The target, a fibronectin type-III domain of human usherin: PPQDFPAPWAQATSAHSVLLNWTKPESPNGIISHYRVVYQERPDDPTFNSPTVHAFTVKGTSHQAHLYGLEPFTTYRIGVVAANHAGEILSPWTLIQTLESSPS

The starting antibody Fv: VH: QVQLVQSGAEVKKPGASVKVSCKASGYTFTAYGTNWVRQATGQGLEWMGWMDPQTGDTGYAQKFQGRVTMTRNTSISTAYMELSSLRSEDTAVYYCAREVLDIRYGEVIAGGVWGQGTTVTVSS VL: QSVLTQPPSVSAAPGQKVTISCSGSSSNIGRYGVYWYQQLPGTAPKLLIYSNNKRPSGIPDRFSGSKSGTSATLGITGLQTGDEADYYCGTYGGSSSRRVVFGGGTKLTVL

The predicted pose of the binder on its target:
């Protein structure tokens, strides 16, 4: 499986979106067939820390993804899973808070 | 190979505290939460709480609120559980367990890999 | 009183099959994936089934799981004497938290 996967980095691009960037594992140990972007809401009160995980798949040649449909002013943790035919590795998480929205 | 190695058995008097360590290897320590579960002799499993190694956030079972503290040291990939004001009823084997991500099902799964257990005996 | 209800014991002969039930509620089993643990005498629990019916690597396919509504079932076929153990179901307890609830455990005896 891949090894030594650096944490991704994120930038809030709106109240509802985040741009995520990553580099491939330092030891890919084969061809990266795909990545999965995984994310969870991290509310300020940890007693409401839901086990629900959201994810989507991108091509193994990707180094960037957009997350859409997020809640405003909400902290998420975001990680990336890199996979080859032998297995997977999850990166460390990055934390990011979406922007405030204007009242509408 | 994911592994959790716990500290050795402890014998304590009522009113004392115990701190159990759980050293992780084979995975990104900050990426997966740690649960603590105990089991008294001949009894079932009892969830004590959960700790997020990245942030240090915790959630404790109501029964242990006020007596338990779960912490970590990320530089040595080690989680800790401290239980104070010990009573004889706290005599048990204490386990740490790492969670698993099941992204196809959309959940974090508690208790994927378990430590070997730490026996704590509370006797006068 | 366990939040999840399991029979306290089941038994069957070597080579036979057995099922172990786990009853919960809409807030736990009805909402979250069910996991099953095997605990051999004197050892730590081992994850046997997760997400209702999935096996971790190294768990033979004679172990199976299913869920219907608020109940879950662990099935074991081709029973071996080494399967004598305590079996626990578990899941999240609801309320968008990481609180885990377990069944009281079922002792399997292979006669």
């Amino acid at each position: 499986p891949p090894q030594d996967f650096p944490a991704p980095w994120a930038q809030a691009t709106s109240a509802h979106s985040v741009l995520l960037n990553w580099t491939k594992p330092e030891s890919p140990n084969g061809i990266i067939s795909h990545y999965r972007v995984v994310y969870q809401e991290r509310p300020d009160d940890p007693t409401f820390n839901s086990p629900t995980v959201h994810a989507f798949t991108v091509k193994g040649t990707s180094h960037q993804a957009h997350l859409y449909g997020l809640e405003p002013f909400t902290t998420y943790r975001i990680g990336v899973v890199a996979a080859n035919h032998a297995g997977e590795i999850l990166s460390p998480w990055t934390l990011i808070q979406t922007l405030e929205s204007s009242p509408s | 190979q994911v592994q959790l190695v716990q500290s050795g058995a402890e014998v304590k008097k009522p009113g004392a505290s115990v701190k159990v360590s759980c050293k992780a290897s084979g995975y990104t320590f900050t990426a997966y939460g740690t649960n603590w579960v105990r089991q008294a002799t001949g009894q079932g499993l009892e969830w004590m709480g959960w700790m997020d190694p990245q942030t240090g956030d915790t959630g404790y079972a109501q029964k242990f609120q006020g007596r338990v503290t779960m912490t970590r040291n990320t530089s040595i990939s080690t989680a800790y559980m401290e239980l104070s004001s010990l009573r004889s009823e706290d005599t048990a084997v204490y386990y740490c367990a790492r969670e698993v991500l099941d992204i196809r099902y959309g959940e974090v799964i508690a208790g994927g890999v378990w430590g070997q257990g730490t026996t704590v005996t509370v006797s006068s | 009183q366990s939040v999840l209800t399991q029979p306290p014991s089941v038994s069957a002969a070597p080579g036979q099959k057995v099922t172990i039930s786990c009853s919960g509620s809409s807030s736990n089993i009805g909402r979250y994936g069910v996991y099953w643990y095997q605990q051999l005498p004197g050892t730590a629990p081992k994850l046997l089934i997760y997400s209702n019916n999935k096996r971790p690597s190294g768990i033979p396919d004679r172990f199976s799981g299913s869920k219907s509504g608020t109940s879950a079932t662990l099935g074991i076929t081709g029973l071996q004497t080494g399967d004598e153990a305590d079996y626990y179901c578990g899941t999240y307890g609801g309320s968008s938290s990481r609180r885990v609830v377990f069944g009281g455990g079922t002792k399997l005896t292979v006669l």

Numbering is sequential along each chain and follows no antibody scheme. The site combines a β-sheet surface carrying Val38, Ala55 and Leu90, the adjoining Pro92 and Trp93, and an exposed stretch from Pro46 to Val53. Target Arg36, Arg42 and Arg77 add positive charge. The heavy-chain loops cover the sheet and Trp93, while both chains meet the target around Asn49 and Pro51. Every structure and binding outcome here is a computer prediction, with nothing measured.

## Trial 1: light-chain 97

Light-chain serine 97 to asparagine changes a CDR-L3 residue that only grazes target Thr47, Asn49, Ser50 and Pro51. The substitution is predicted to leave the binder about as potent as the starting design. Asparagine rests against target Thr47 and forms a backbone-to-backbone hydrogen bond with it, apparently for little net gain. The starting design remains the baseline, meaning the best design so far.

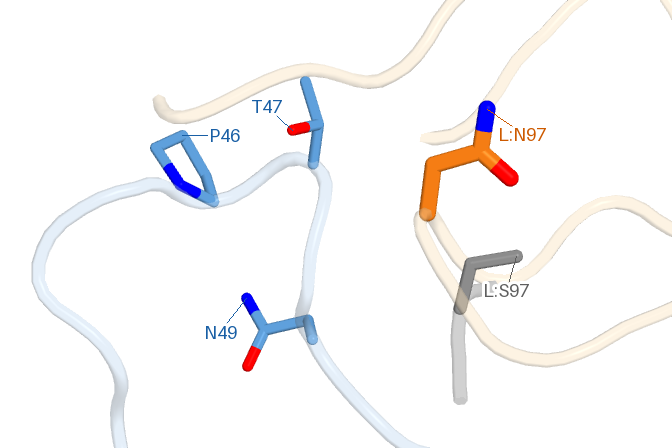
Light-chain serine 97 to asparagine near target Pro46, Thr47 and Asn49, with the old side chain gray, the new one orange and the target's residues blue. The close-ups each come from a single predicted structure, whose polar contacts are dashed; the discussion ignores those that don't recur across predictions.

## Trial 2: heavy-chain 55

Heavy-chain threonine 55 to phenylalanine enlarges a CDR-H2 residue that scarcely reaches target Arg42 and Leu95. For predicted binding, this is beneficial. The ring lies against target Arg42, Trp93 and Leu95, and heavy-chain Asp52 gains a salt bridge to target Arg77. A broad nonpolar ring probably covers surface that threonine leaves open. Phenylalanine joins the baseline.

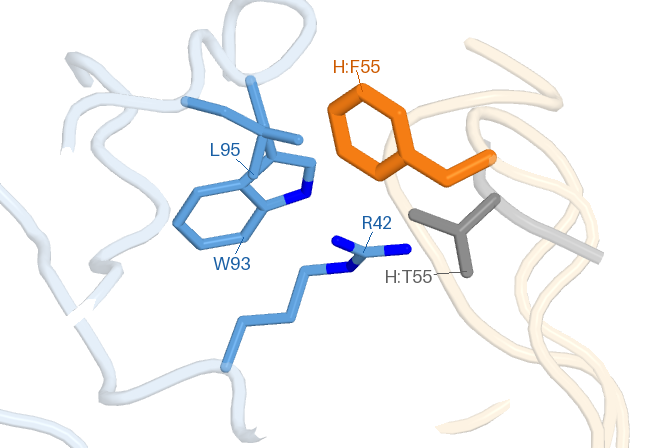
Heavy-chain threonine 55 to phenylalanine, with target Arg42, Trp93 and Leu95.

## Trial 3: heavy-chain 31, light-chain 98

Heavy-chain alanine 31 to phenylalanine comes with light-chain arginine 98 to methionine. The CDR-H1 alanine touches target Leu90 and hydrogen-bonds through its backbone to Trp93. The CDR-L3 arginine hydrogen-bonds to target Asn49 and touches Pro51, close to the like-charged Arg77.

If both are made, predicted binding is far poorer. No reliable bound arrangement emerges. Crowding by the ring or loss of arginine's hydrogen bonds could be responsible, and neither substitution is kept.

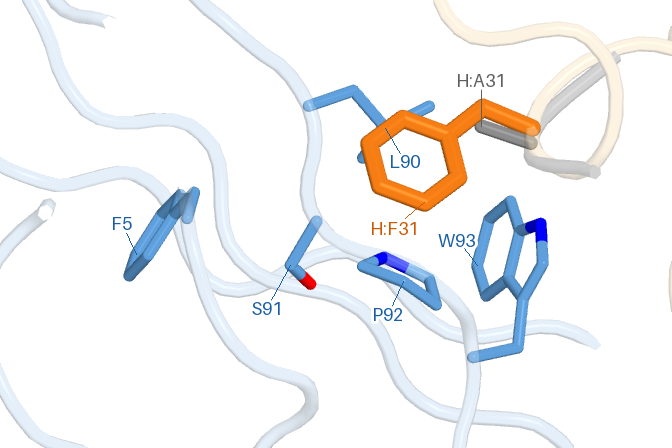
Heavy-chain alanine 31 to phenylalanine, overlaid on the earlier pose, near target Leu90, Pro92 and Trp93.

## Trial 4: heavy-chain 52

Heavy-chain aspartate 52 to tryptophan replaces the CDR-H2 salt-bridge partner of target Arg77. In brief, the prediction is far worse. The variant cannot be placed with confidence, plausibly because a bulky neutral ring both removes the charge pair and crowds its neighbors. Aspartate stays.

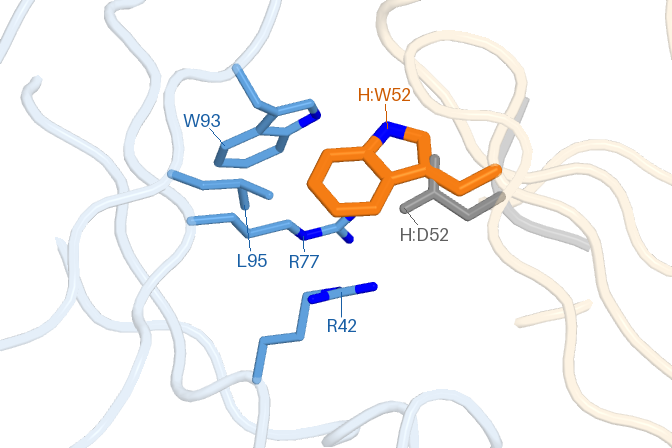
Heavy-chain aspartate 52 to tryptophan, with target Arg42, Arg77, Trp93 and Leu95.

## Trial 5: light-chain 92

Light-chain tyrosine 92 to phenylalanine takes the hydroxyl off a CDR-L3 ring resting on target Pro51. This is expected to render the binder far less potent than the baseline. Its position on the target becomes uncertain, which the original contact does not explain, since phenylalanine keeps the ring. Tyrosine is retained.

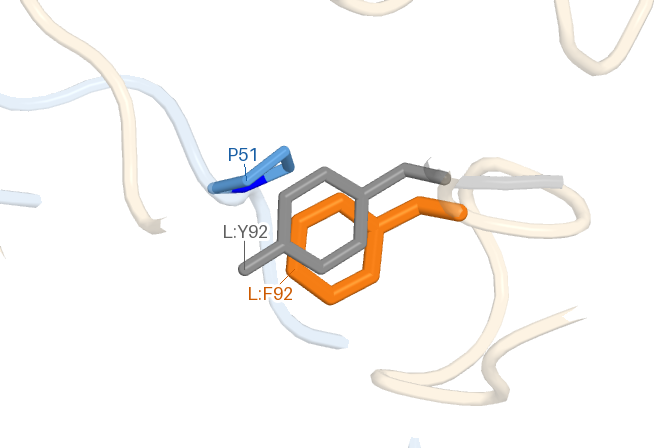
Light-chain tyrosine 92 to phenylalanine beside target Pro51.

## Trial 6: heavy-chain 50

Heavy-chain tryptophan 50 to tyrosine changes the CDR-H2 ring lying against target Asn49. For modelled binding, the substitution is detrimental. Tyrosine holds no lasting target contact, perhaps because it is too small.

Heavy-chain Asp52 switches from target Arg77 to Arg42, and heavy-chain Glu99 pairs with Arg77 instead. Heavy-chain Ile103 loses contact with target Arg36, and light-chain Ser96 loses its backbone bond to target Ser50. The baseline stands.

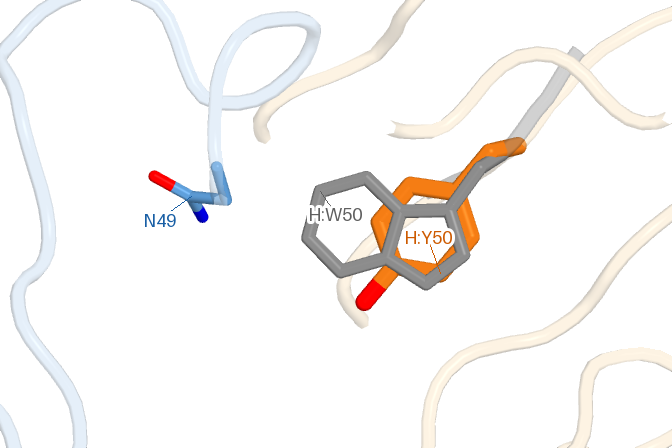
Heavy-chain tryptophan 50 to tyrosine beside target Asn49.

## Trial 7: heavy-chain 55 and 58

Heavy-chain phenylalanine 55 to tyrosine and threonine 58 to serine both alter CDR-H2. The phenylalanine contacts target Arg42, Trp93 and Leu95, while the threonine brushes Pro46. With both made, binding is expected to be much poorer. No dependable complex is predicted. Burying a hydroxyl at position 55 may be costly, but the serine's part cannot be separated. Both are dropped.

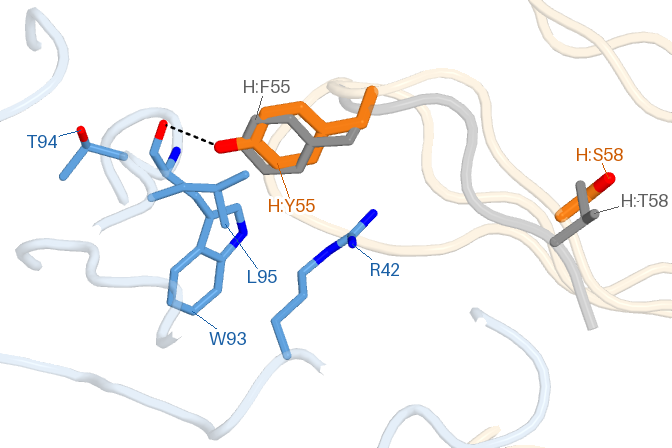
Heavy-chain phenylalanine 55 to tyrosine and threonine 58 to serine, with target Arg42, Trp93 and Leu95.

## Trial 8: heavy-chain 103, light-chain 97

Heavy-chain isoleucine 103 to leucine accompanies light-chain serine 97 to asparagine. The CDR-H3 isoleucine sits on target Arg36, Val38 and Ala55, and the serine skims Thr47 and its neighbors. In a word, the prediction is better.

Leucine keeps those contacts and adds target Val53, while asparagine again bonds to the Thr47 backbone. Heavy-chain Phe55 now reaches target Arg77. Light-chain Arg98 gains a hydrogen bond to the backbone of target Ser50, and light-chain Ser96 loses one to target Asn49. Since asparagine alone is neutral in trial 1, leucine's different branching is the likelier cause. Both enter the baseline.

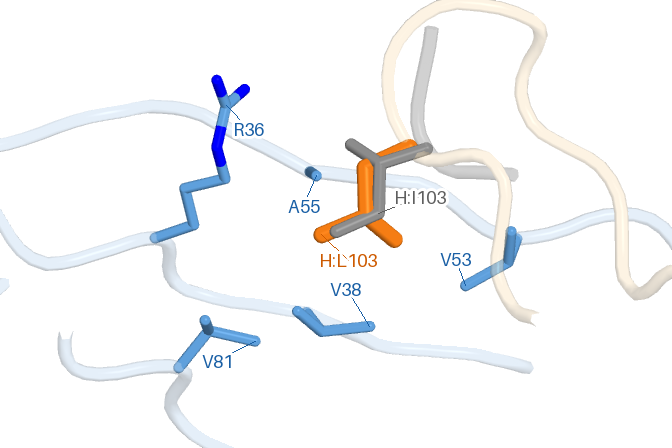
Heavy-chain isoleucine 103 to leucine, with target Arg36, Val38, Val53 and Ala55.

## Trial 9: heavy-chain 101, light-chain 96

Heavy-chain leucine 101 to tyrosine is paired with light-chain serine 96 to asparagine. The CDR-H3 leucine lightly touches target Val38, Leu90 and Trp93, and the CDR-L3 serine grazes Thr47, Phe48 and Asn49. The pair is predicted to make the binder far less potent.

Yet tyrosine hydrogen-bonds to target Arg77 and presses on Leu90 and Trp93, asparagine meets Phe48, and heavy-chain Val108 reaches target Val53. Heavy-chain Phe55 loses target Arg77, so the added bulk may disturb an existing fit, though the contacts do not explain so large a loss. Neither is kept.

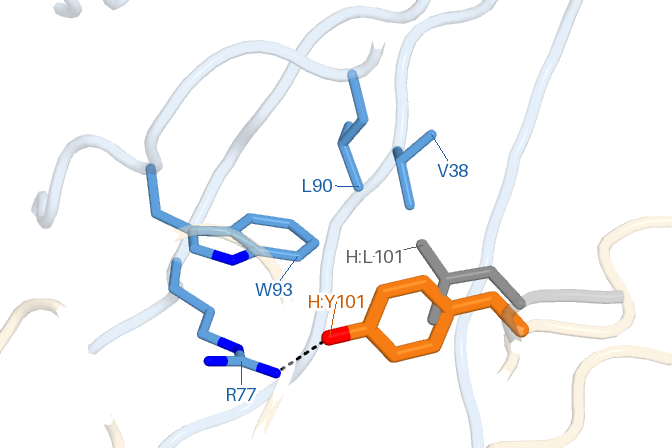
Heavy-chain leucine 101 to tyrosine, with target Val38, Arg77, Leu90 and Trp93.

## Trial 10: heavy-chain 55

Heavy-chain phenylalanine 55 to isoleucine replaces the ring touching target Arg42, Arg77, Trp93 and Leu95. For computed binding, this is detrimental. Only the Arg42 contact survives, suggesting that the position needs the ring's reach as well as its nonpolar character. Phenylalanine stays.

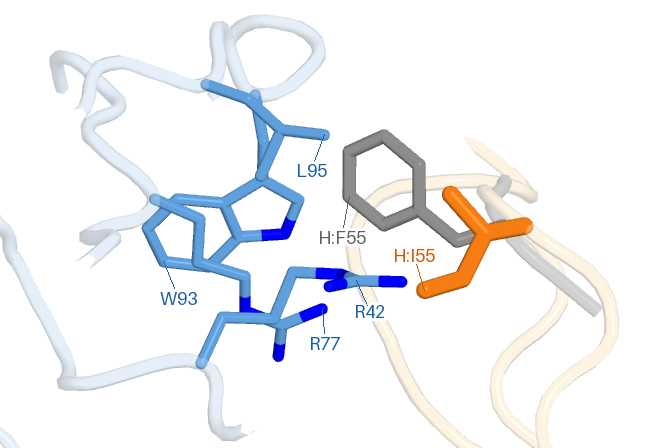
Heavy-chain phenylalanine 55 to isoleucine, with target Arg42, Arg77, Trp93 and Leu95.

## Trial 11: heavy-chain 28

Heavy-chain threonine 28 to valine exchanges a hydroxyl for a methyl in CDR-H1. The threonine hydrogen-bonds to the backbone of target Leu90 and touches Pro92. If this is made, predicted binding is far poorer. Valine contacts target Ile89 instead, and heavy-chain Phe55 loses target Arg77. The two side chains are similar in size, which points to the missing hydrogen bond. Threonine is retained.

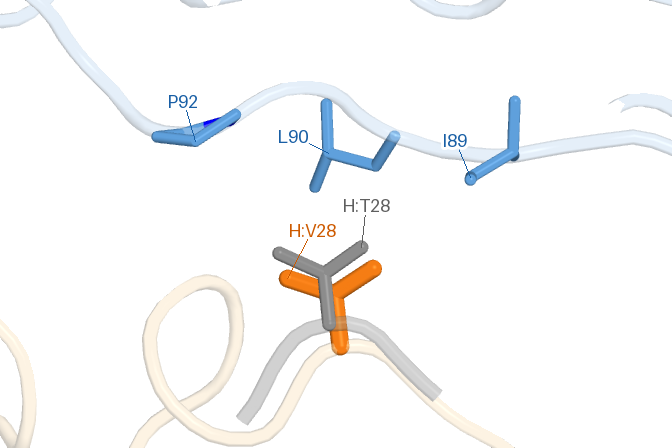
Heavy-chain threonine 28 to valine, with target Ile89, Leu90 and Pro92.

## Trial 12: heavy-chain 104

Heavy-chain arginine 104 to glutamate reverses the charge of a CDR-H3 residue with no persistent target contact. The one-word verdict on predicted binding is better. Glutamate makes no stable contact either, so direct contacts offer no explanation. A negative charge may suit the site's arginines, including nearby target Arg36, from a distance. Glutamate joins the baseline.

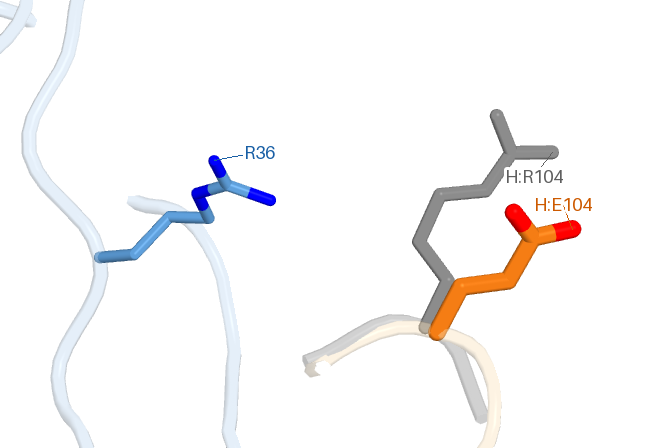
Heavy-chain arginine 104 to glutamate, with target Arg36.

## Trial 13: heavy-chain 54

Heavy-chain glutamine 54 to isoleucine alters a CDR-H2 residue that lies against target Pro92 and Trp93 and hydrogen-bonds to the Trp93 backbone. It is expected to leave the binder much less potent than the baseline. No convincing placement results, possibly because the branched, nonpolar side chain cannot supply that bond. Glutamine stays.

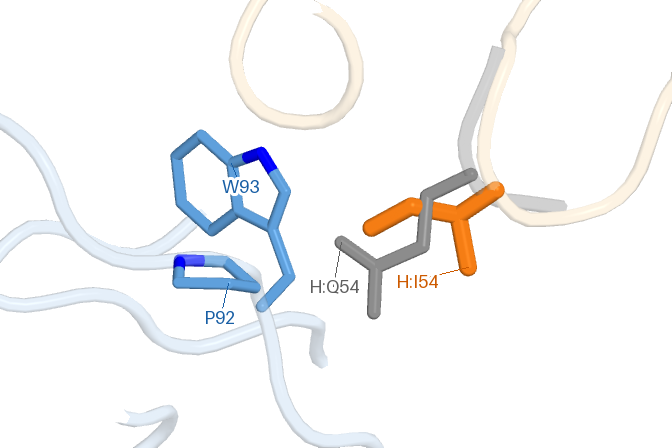
Heavy-chain glutamine 54 to isoleucine, overlaid on the earlier pose, with target Pro92 and Trp93.

## Trial 14: heavy-chain 57 and 107

Heavy-chain aspartate 57 to glutamate comes with heavy-chain glutamate 107 to isoleucine. The CDR-H2 aspartate forms a salt bridge with target Arg42, and the CDR-H3 glutamate brushes Pro51 and Val53. For predicted binding, the pair is strongly detrimental. The bound geometry is left unresolved. A longer acid may misalign the salt bridge, or losing a negative charge may matter. Both are set aside.

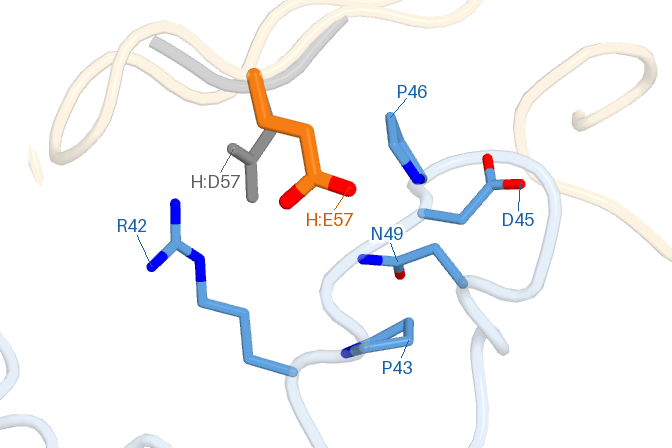
Heavy-chain aspartate 57 to glutamate, overlaid on the earlier pose, near target Arg42, Asp45 and Pro46.

## Trial 15: light-chain 97

Light-chain asparagine 97 to serine restores the starting residue where asparagine touches target Thr47 and bonds to its backbone. With this made, binding is expected to be comparable. Serine returns to glancing contacts, supporting heavy-chain Leu103 as the main contributor in trial 8. The baseline keeps asparagine.

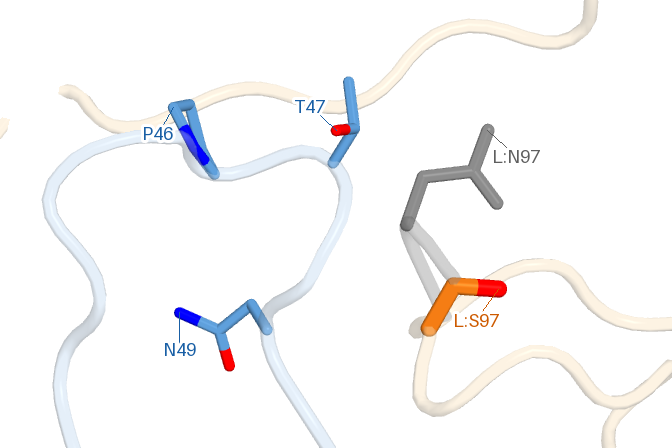
Light-chain asparagine 97 to serine, with target Pro46, Thr47 and Asn49.

## Trial 16: light-chain 97

Light-chain asparagine 97 to aspartate puts a similarly shaped acid at the same contact with target Thr47. Summed up in a word, the prediction is worse. Aspartate has no consistent target contact. Serine lacks the backbone bond at no evident cost, so charge is the likelier problem, perhaps through repulsion from target Asp44 and Asp45. Asparagine stays.

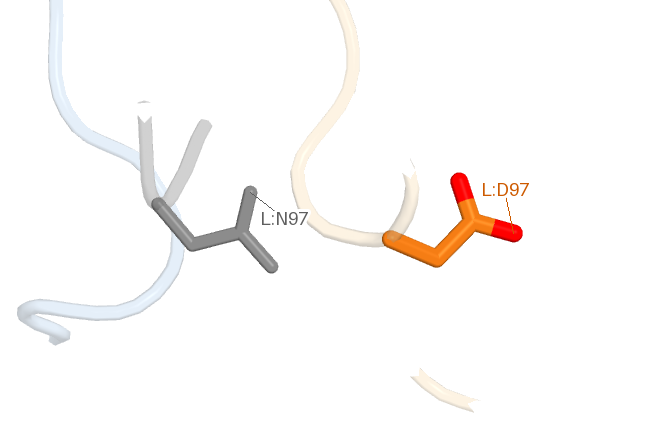
Light-chain asparagine 97 to aspartate, with the old binder overlaid on the new pose and no target residue close enough to draw.

## What the predictions favor

The best design overall: VH: QVQLVQSGAEVKKPGASVKVSCKASGYTFTAYGTNWVRQATGQGLEWMGWMDPQFGDTGYAQKFQGRVTMTRNTSISTAYMELSSLRSEDTAVYYCAREVLDLEYGEVIAGGVWGQGTTVTVSS VL: QSVLTQPPSVSAAPGQKVTISCSGSSSNIGRYGVYWYQQLPGTAPKLLIYSNNKRPSGIPDRFSGSKSGTSATLGITGLQTGDEADYYCGTYGGSSNRRVVFGGGTKLTVL

It carries heavy-chain threonine 55 to phenylalanine, isoleucine 103 to leucine and arginine 104 to glutamate, plus light-chain serine 97 to asparagine. Its predicted binding is far better than the starting design's, and its interface is modelled with confidence.

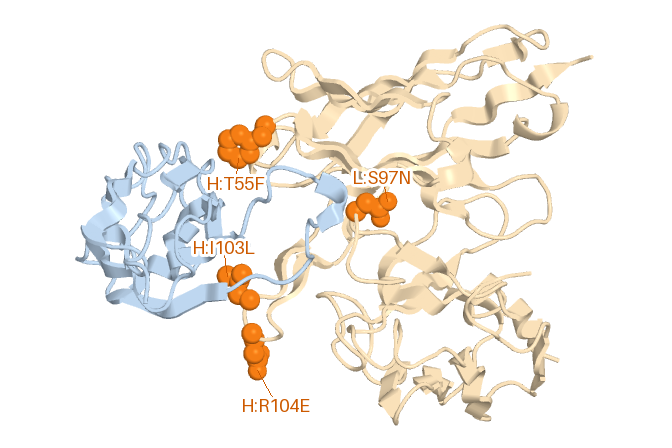
The whole final complex, with the target pale blue, the binder pale orange and the side chains that differ from the start as orange spheres.

The predictions favor well-fitted nonpolar side chains at two heavy-chain positions: phenylalanine at 55, against target Arg42, Arg77, Trp93 and Leu95, and probably leucine at 103, over target Val38, Val53 and Ala55. They also favor heavy-chain acids near the target's arginines, with Asp52 and Asp57 in salt bridges and Glu104 apparently acting from farther away.

They support keeping heavy-chain Thr28 and Gln54, which hydrogen-bond to the target backbone, along with heavy-chain Trp50 and light-chain Tyr92 against target Asn49 and Pro51. Light-chain 97 accepts serine or asparagine but disfavors aspartate.

They argue against nonpolar replacements for hydrogen-bonding or salt-bridging side chains, and even removing one hydroxyl can be costly. Larger rings at heavy-chain 31 and 101 and tyrosine at heavy-chain 55 also warrant caution, although that evidence comes only from paired substitutions.